The binder covered a largely hydrophobic patch on a LuxR-family transcriptional regulator from Erwinia, where two helices and the neighbouring loops present aromatic and small nonpolar side chains inside a polar rim. All structures and effects on binding described here came from computational prediction, not from experiment.

Target sequence: MFTLAVLDSDAFCCKGIADYFEARDIRTFCCPDMTELEFTLEIHSVQVVIAELATSKDTFFRCVKFLTQLNLRWPHIRLIIFTQIADPVLIKYVLQHVPHCNMVMKNDSVQQLAACIFAGASGHPFNSSSQAMVWKYNQDEHKTLTPLEFRLLELMARGKTNKLIAPIVSRSNKTISSHKQNIMKKLGCRNVVELHNKLFKLDMLQRIK

Starting minibinder, 69 residues: SDDDRIFNPLFAAFKRAGELAKTNPEAKKKLDEFLARFQSIADAGDDNAAELFALHADIADTIERVESQ

Structure prediction before any mutation:
């Protein structure tokens, strides 16, 4: 018998997942944030984590960092990302840097989520519809964020200036400005205003949950 | 209902098939086919208990055949 834990602050989504699997004799824990998920994983035997990429208390960047470390802390747990976040560049970064994860978009049914769980049980990677979308939209290697660019994007989302970022990442202000231009190009932003609007929308999606 | 309990046996069957697929090329090919079949059931957007039970039976038959060799 296997047990699920769901990281999602959207109570309707979490209840929908829990109702589906509980009706099929699968124990499911609903965790509205990373703190509740960590507590659940410490005290219960969980085989599968189904995770959003942001919660009402946890930014996209904090969730991705946590999920990157999940496999190190609990190597037996299978990770499935079940997300409404659909930016192809951000999704590609998650697929490339969060180890051993499978992904299902929230546009997909709960039956698709179940199929992904069973693929994971067999030890096979499974990135069905999400992988096709990422492949089709972002085939250009130059649209892949580096780990440094992802960290710079996080610091920019916190409102840090180049002066404040420079010592944190051990780079010059000139180098940071060059990286910001590359980030904007990769994200399809023509200027800093469009970049800030994209980061604001990402934060508002998290808060709306 | 007993139909509502197919997920635990199905999970165990996929797990065992995955273990066999690490060292058996025929089991690997069959596992790929089983995963594609589950994907098709999922794409239909309903549970279709009859198809899930048939899938489980076919996985179990493959496990038995591979283990008997």
């Amino acid at each position: 018998m296997f047990t699920l834990a769901v990281l999602d602050s959207d109570a309707f989504c979490c209840k929908g997942i829990a109702d589906y699997f509980e009706a099929r004799d699968i124990r499911t824990f609903c965790c509205p944030d990373m703190t509740e998920l960590e507590f659940t994983l410490e005290i219960h035997s969980v085989q599968v984590v189904i995770a959003e990429l942001a919660t009402s208390k946890d930014t996209f960047f904090r969730c991705v960092k946590f999920l990157t470390q999940l496999n190190l802390r609990w190597p037996h747990i299978r990770l499935i990302i079940f997300t409404q976040i659909a930016d192809p560049v951000l999704i590609k970064y998650v697929l490339q840097h969060v180890p051993h994860c499978n992904m299902v978009m929230k546009n997909d049914s709960v039956q698709q989520l179940a199929a992904c769980i069973f693929a994971g049980a067999s030890g096979h990677p499974f990135n069905s519809s999400s992988q096709a979308m990422v492949w089709k939209y972002n085939q250009d290697e130059h649209k892949t964020l580096t780990p440094l660019e992802f960290r710079l994007l996080e610091l920019m989302a916190r409102g840090k200036t180049n002066k404040l970022i420079a010592p944190i990442v051990s780079r010059s202000n000139k180098t940071i400005s060059s990286h910001k231009q590359n980030i904007m190009k990769k994200l399809g932003c023509r200027n800093v205003v469009e970049l800030h609007n994209k980061l604001f929308k990402l934060d508002m999606l998290q808060r709306i949950k | 209902s007993d139909d509502d309990r197919i997920f635990n046996p199905l999970f165990a069957a996929f797990k065992r098939a995955g273990e066999l697929a690490k060292t058996n090329p025929e089991a690997k090919k069959k596992l790929d086919e089983f995963l594609a079949r589950f994907q098709s059931i999922a794409d239909a957007g309903d549970d279709n208990a009859a198809e899930l039970f048939a899938l489980h039976a076919d996985i179990a038959d493959t496990i038995e055949r591979v283990e008997s060799q």

The binder's first helix laid Phe7, Leu10, Phe11 and Phe14 around target Phe118, and its second added Phe38. At the rim, binder Asp47 formed a salt bridge with target Arg24.

## Variant 1: positions 7 and 8

With Phe7Trp + Asn8Leu in the binder, predicted affinity fell sharply. Phe7 had nestled among target Tyr20, Ile26 and Phe118, while Asn8 hydrogen-bonded to the backbone of target Asp25. A leucine side chain cannot make that bond, but no reliable complex emerged, and neither edit could be blamed alone.

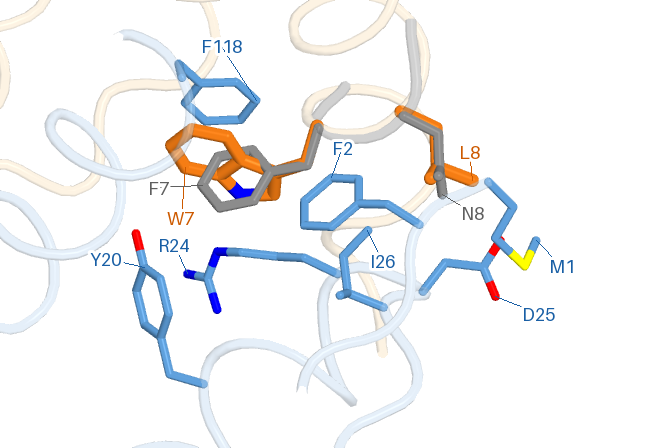
Phe7Trp + Asn8Leu overlaid on the earlier pose, with old side chains gray, new ones orange, and target residues, including Asp25 and Phe118, blue. Each close-up shows one of several predicted models, with close polar atoms joined by dashes; the text counts only contacts that most of the models share.

## Variant 2: position 14

Phe14Ile made a far poorer predicted binder. Phe14 had rested against target Phe118, and the variant could not be placed with confidence. The shorter, β-branched isoleucine may have lacked the reach for that ring.

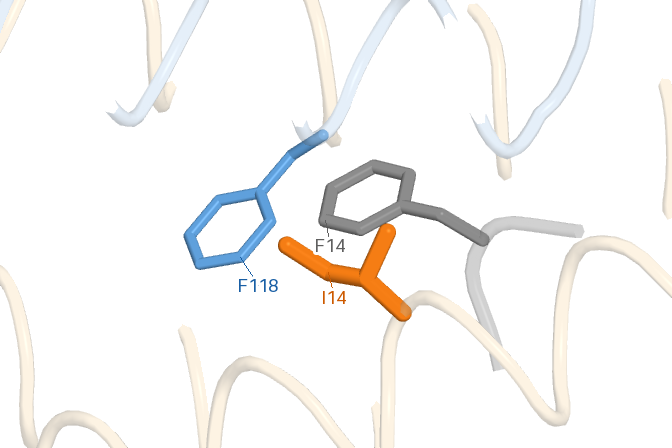
Phe14Ile beside target Phe118.

## Variant 3: positions 8, 11 and 39

Computed binding went down steeply with Asn8Met + Phe11Thr + Gln39Thr, leaving no dependable pose. Binder Asn8 and Gln39 had hydrogen-bonded to target Asp25 and Gln112, respectively, and Phe11 had covered target Phe2, Ile117, Phe118 and Ala121. Disturbing any of these could have mattered.

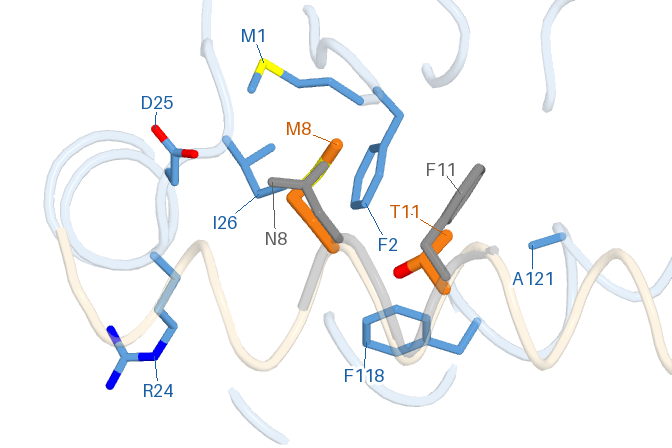
Asn8Met + Phe11Thr on the earlier pose, near target Phe2, Asp25 and Phe118.

## Variant 4: positions 4, 7 and 43

Asp4Ser + Phe7Asn + Asp43Ala sent predicted affinity far down, and the binder's placement became uncertain. A small polar amide in Phe7's hydrophobic site was a plausible cause, although alanine also could not keep Asp43's hydrogen bond to target Gln112.

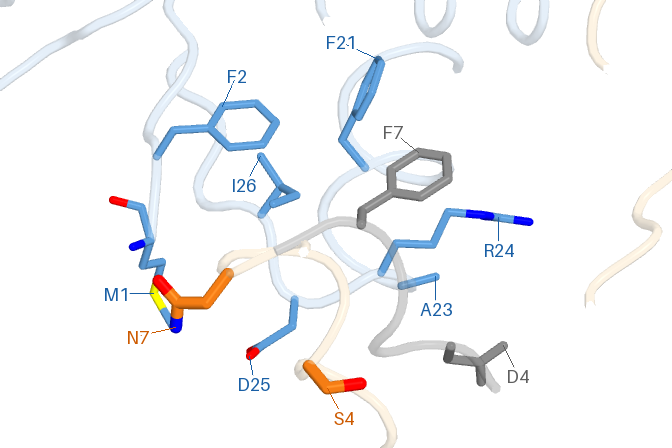
Asp4Ser + Phe7Asn on the earlier pose, near target Phe21, Arg24 and Ile26.

## Variant 5: positions 4 and 35

Predicted affinity rose with Asp4Ala + Leu35His, which replaced the start as the running best. His35 kept leucine's contacts with target Ala119 and His124 and added a hydrogen bond to target Ser122, which may have suited this partly polar edge. Position 4 still only grazed the target, and binder Gln39 lost contact with target Phe126. The two edits' shares were not separated.

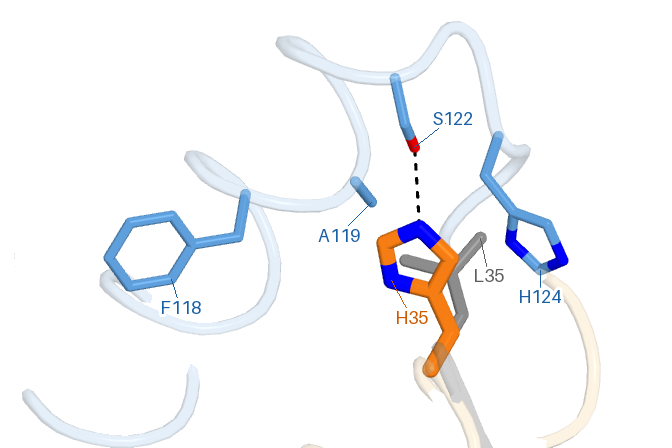
Leu35His among target Ala119, Ser122 and His124.

## Variant 6: position 11

Phe11Leu gave a better predicted binder and was carried forward. Leucine held on to target Phe2 and Phe118 but gave up Ile117 and Ala121. Binder Phe14 now reached target Ser122, while Asn8 lost contacts with target Met1 and Phe2. Perhaps the smaller side chain let the helix settle differently, but the contacts alone did not explain the gain.

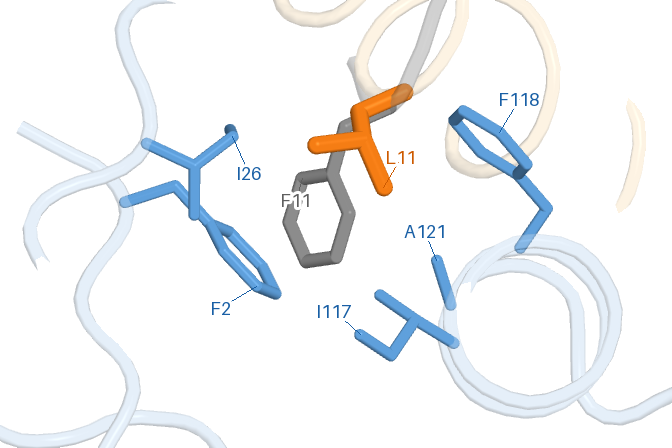
Phe11Leu with target Phe2, Ile117, Phe118 and Ala121.

## Variant 7: positions 3 and 11

After Asp3Gly + Leu11Lys, computed binding went down heavily, with no trustworthy pose. Lysine probably brought a charge to where Leu11 had met target Phe2 and Phe118. Binder Asp3 had scarcely reached the target, though glycine could have loosened the helix.

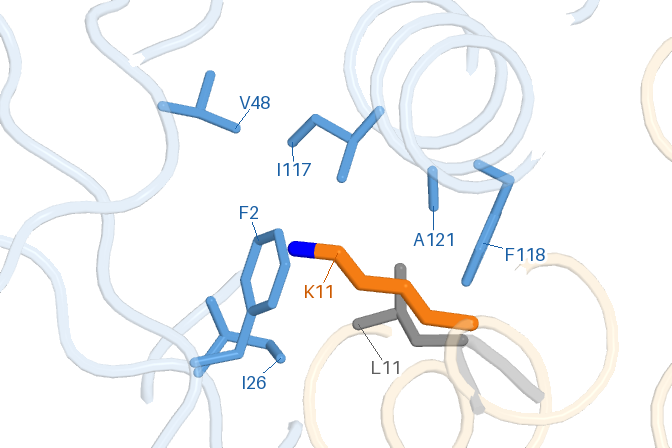
Leu11Lys on the earlier pose, near target Phe2, Ile117 and Phe118.

## Variant 8: positions 35 and 38

His35Tyr + Phe38Arg was a much poorer predicted binder, and its position on the target was unresolved. Phe38 had covered target Ala114, Ala115 and Phe118, a nonpolar surface offering little to arginine's charge. Tyrosine may also have been too long to preserve His35's bond to target Ser122.

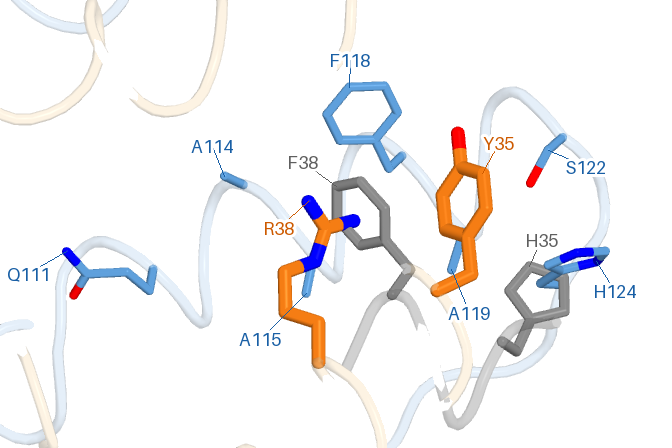
His35Tyr + Phe38Arg with target Ala114, Phe118 and Ser122.

## Variant 9: positions 4 and 7

Computed binding went up with Ala4Asp + Phe7Trp, the new running best. Trp7 met the same target residues as phenylalanine, perhaps filling the site more fully, while Asp4 eased away from target Arg24. Binder Asn8 regained its bond to the backbone of target Phe2, although hydrogen bonds to target Gln112 and Tyr20 disappeared. Tryptophan's acceptance here cast suspicion on Asn8Leu in variant 1, albeit in a different background.

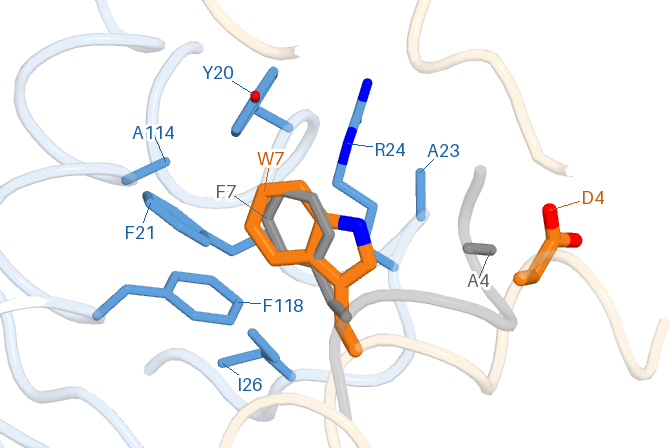
Ala4Asp + Phe7Trp with target Tyr20, Arg24, Ile26 and Phe118.

## Variant 10: position 14

Predicted affinity fell with Phe14Tyr. The ring still lay against target Phe118 and Ser122, but binder His35 lost its hydrogen bond to that serine. The added hydroxyl may have disturbed this shared corner.

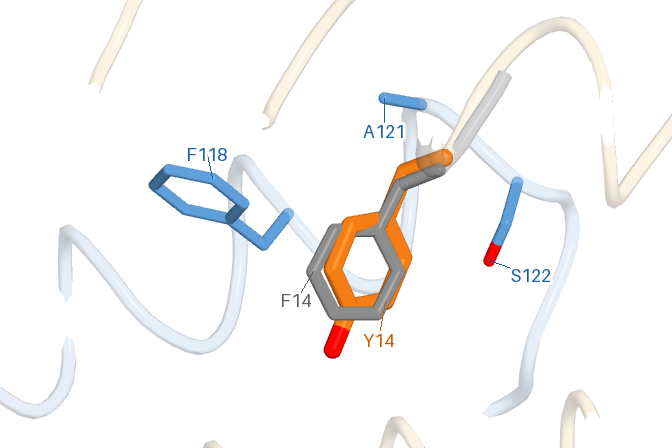
Phe14Tyr beside target Phe118, Ala121 and Ser122.

## Variant 11: positions 14 and 32

Phe14Met + Asp32Thr left computed binding about level and was not kept. Met14 retained target Phe118 but not Ser122, and Thr32 lost aspartate's hydrogen bond to target His124. Unless the edits offset each other, a flexible hydrophobic chain could stand in for the ring.

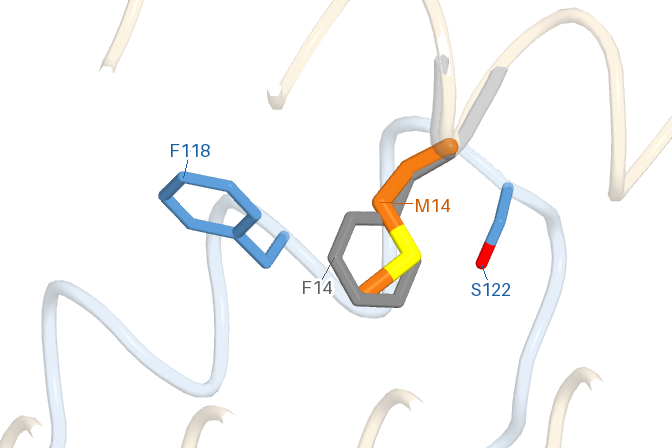
Phe14Met beside target Phe118 and Ser122.

## Variant 12: position 8

Asn8His caused a large fall in predicted affinity. Asparagine had bridged the backbones of target Phe2 and Asp25; histidine touched both residues but bonded only to Asp25. The compact amide, both donor and acceptor, probably matched that gap better than a ring.

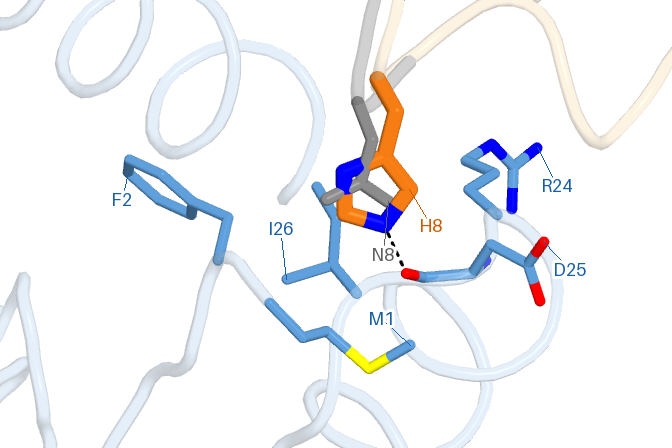
Asn8His with target Phe2 and Asp25.

## Variant 13: positions 4, 38 and 42

Asp4Ala + Phe38Leu + Ala42Leu produced a better predicted binder and became the running best. Leu38 kept only target Phe118, while Leu42 took over target Ala114 and Ala115 and stayed against Gln111. Ala4 leaned on target Arg24, and binder Trp7 lost target Tyr20 and Phe21. Redistributing bulk along the second helix may have improved the fit, though no edit was tested alone.

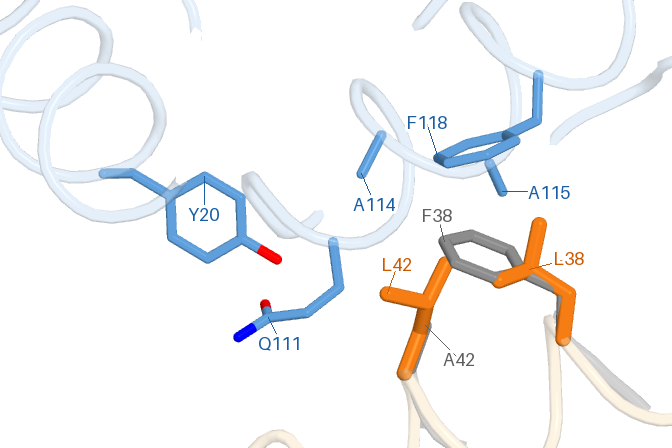
Phe38Leu + Ala42Leu with target Gln111, Ala114, Ala115 and Phe118.

## Variant 14: position 8

With Asn8Arg, predicted affinity was essentially unchanged, so asparagine stayed. Arginine traded both backbone hydrogen bonds for contact with target Phe2 and a salt bridge to target Asp25, and binder Trp7 regained target Tyr20. These gains plausibly balanced the loss.

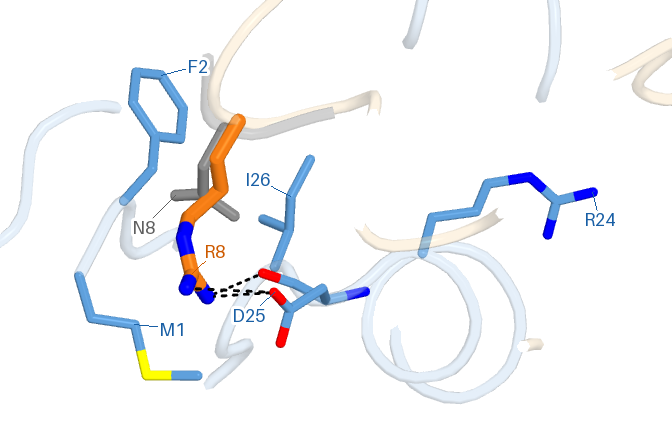
Asn8Arg with target Phe2 and Asp25.

## Variant 15: positions 4 and 10

Ala4Trp + Leu10Tyr drove computed binding far down, and no convincing complex formed. Ala4 had sat against target Arg24 and Leu10 against target Phe118. Either bulky ring could have crowded the first helix off the surface.

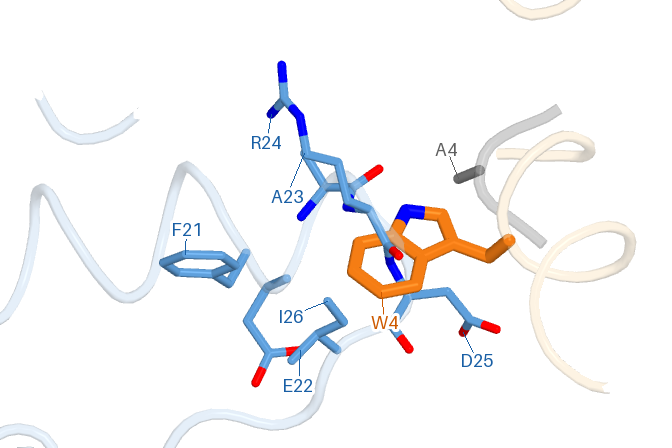
Ala4Trp on the earlier pose, near target Ala23, Arg24 and Asp25.

## Variant 16: positions 42 and 47

Predicted affinity fell steeply with Leu42Ala + Asp47Asn. Ala42 touched target Gln111 and Gln112 but no longer Ala114 or Ala115, and Asn47 exchanged the salt bridge to target Arg24 for a hydrogen bond to target Tyr20. Bonds to target Phe2 and His124 also vanished, despite some new packing elsewhere. Lost hydrophobic cover, lost charge pairing or both could have been responsible.

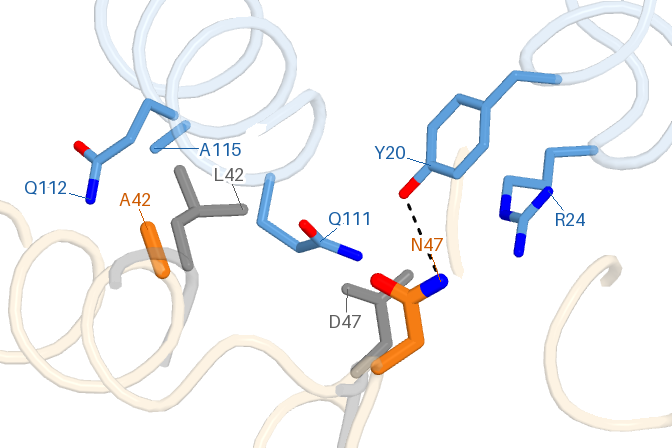
Leu42Ala + Asp47Asn, with the old binder overlaid on the new pose, near target Tyr20, Arg24 and Ala115.

## The best design and what the target wants

Variant 13 was best overall and a far better predicted binder than the start. It carried Asp4Ala + Phe7Trp + Phe11Leu + Leu35His + Phe38Leu + Ala42Leu.

Final sequence: SDDARIWNPLLAAFKRAGELAKTNPEAKKKLDEFHARLQSILDAGDDNAAELFALHADIADTIERVESQ

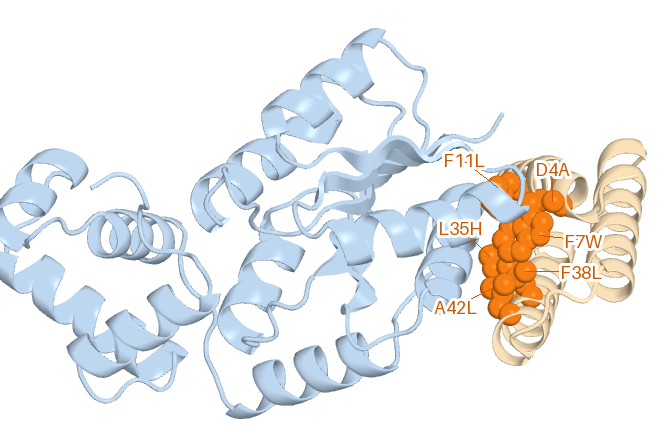
The final complex, with the target pale blue, the binder pale orange, and side chains differing from the start as orange spheres.

The predictions favored a hydrophobic collar around target Phe118: a large aromatic at binder position 7, leucines at 10, 11 and 38, and phenylalanine, or possibly methionine, at 14. The better designs also kept target Ala114 and Ala115 covered, from either position 38 or 42.

At the rim, they favored specific polar partners: binder His35 for target Ser122, binder Asp47 for target Arg24, and at position 8 either asparagine for the target's backbone or arginine for its Asp25. Position 4 accepted alanine or aspartate. The clearest things to avoid were histidine at 8 and isoleucine or tyrosine at 14. Combined edits also argued, less directly, against polar or charged residues at 7, 11 and 38, and against large rings at 4 and 10.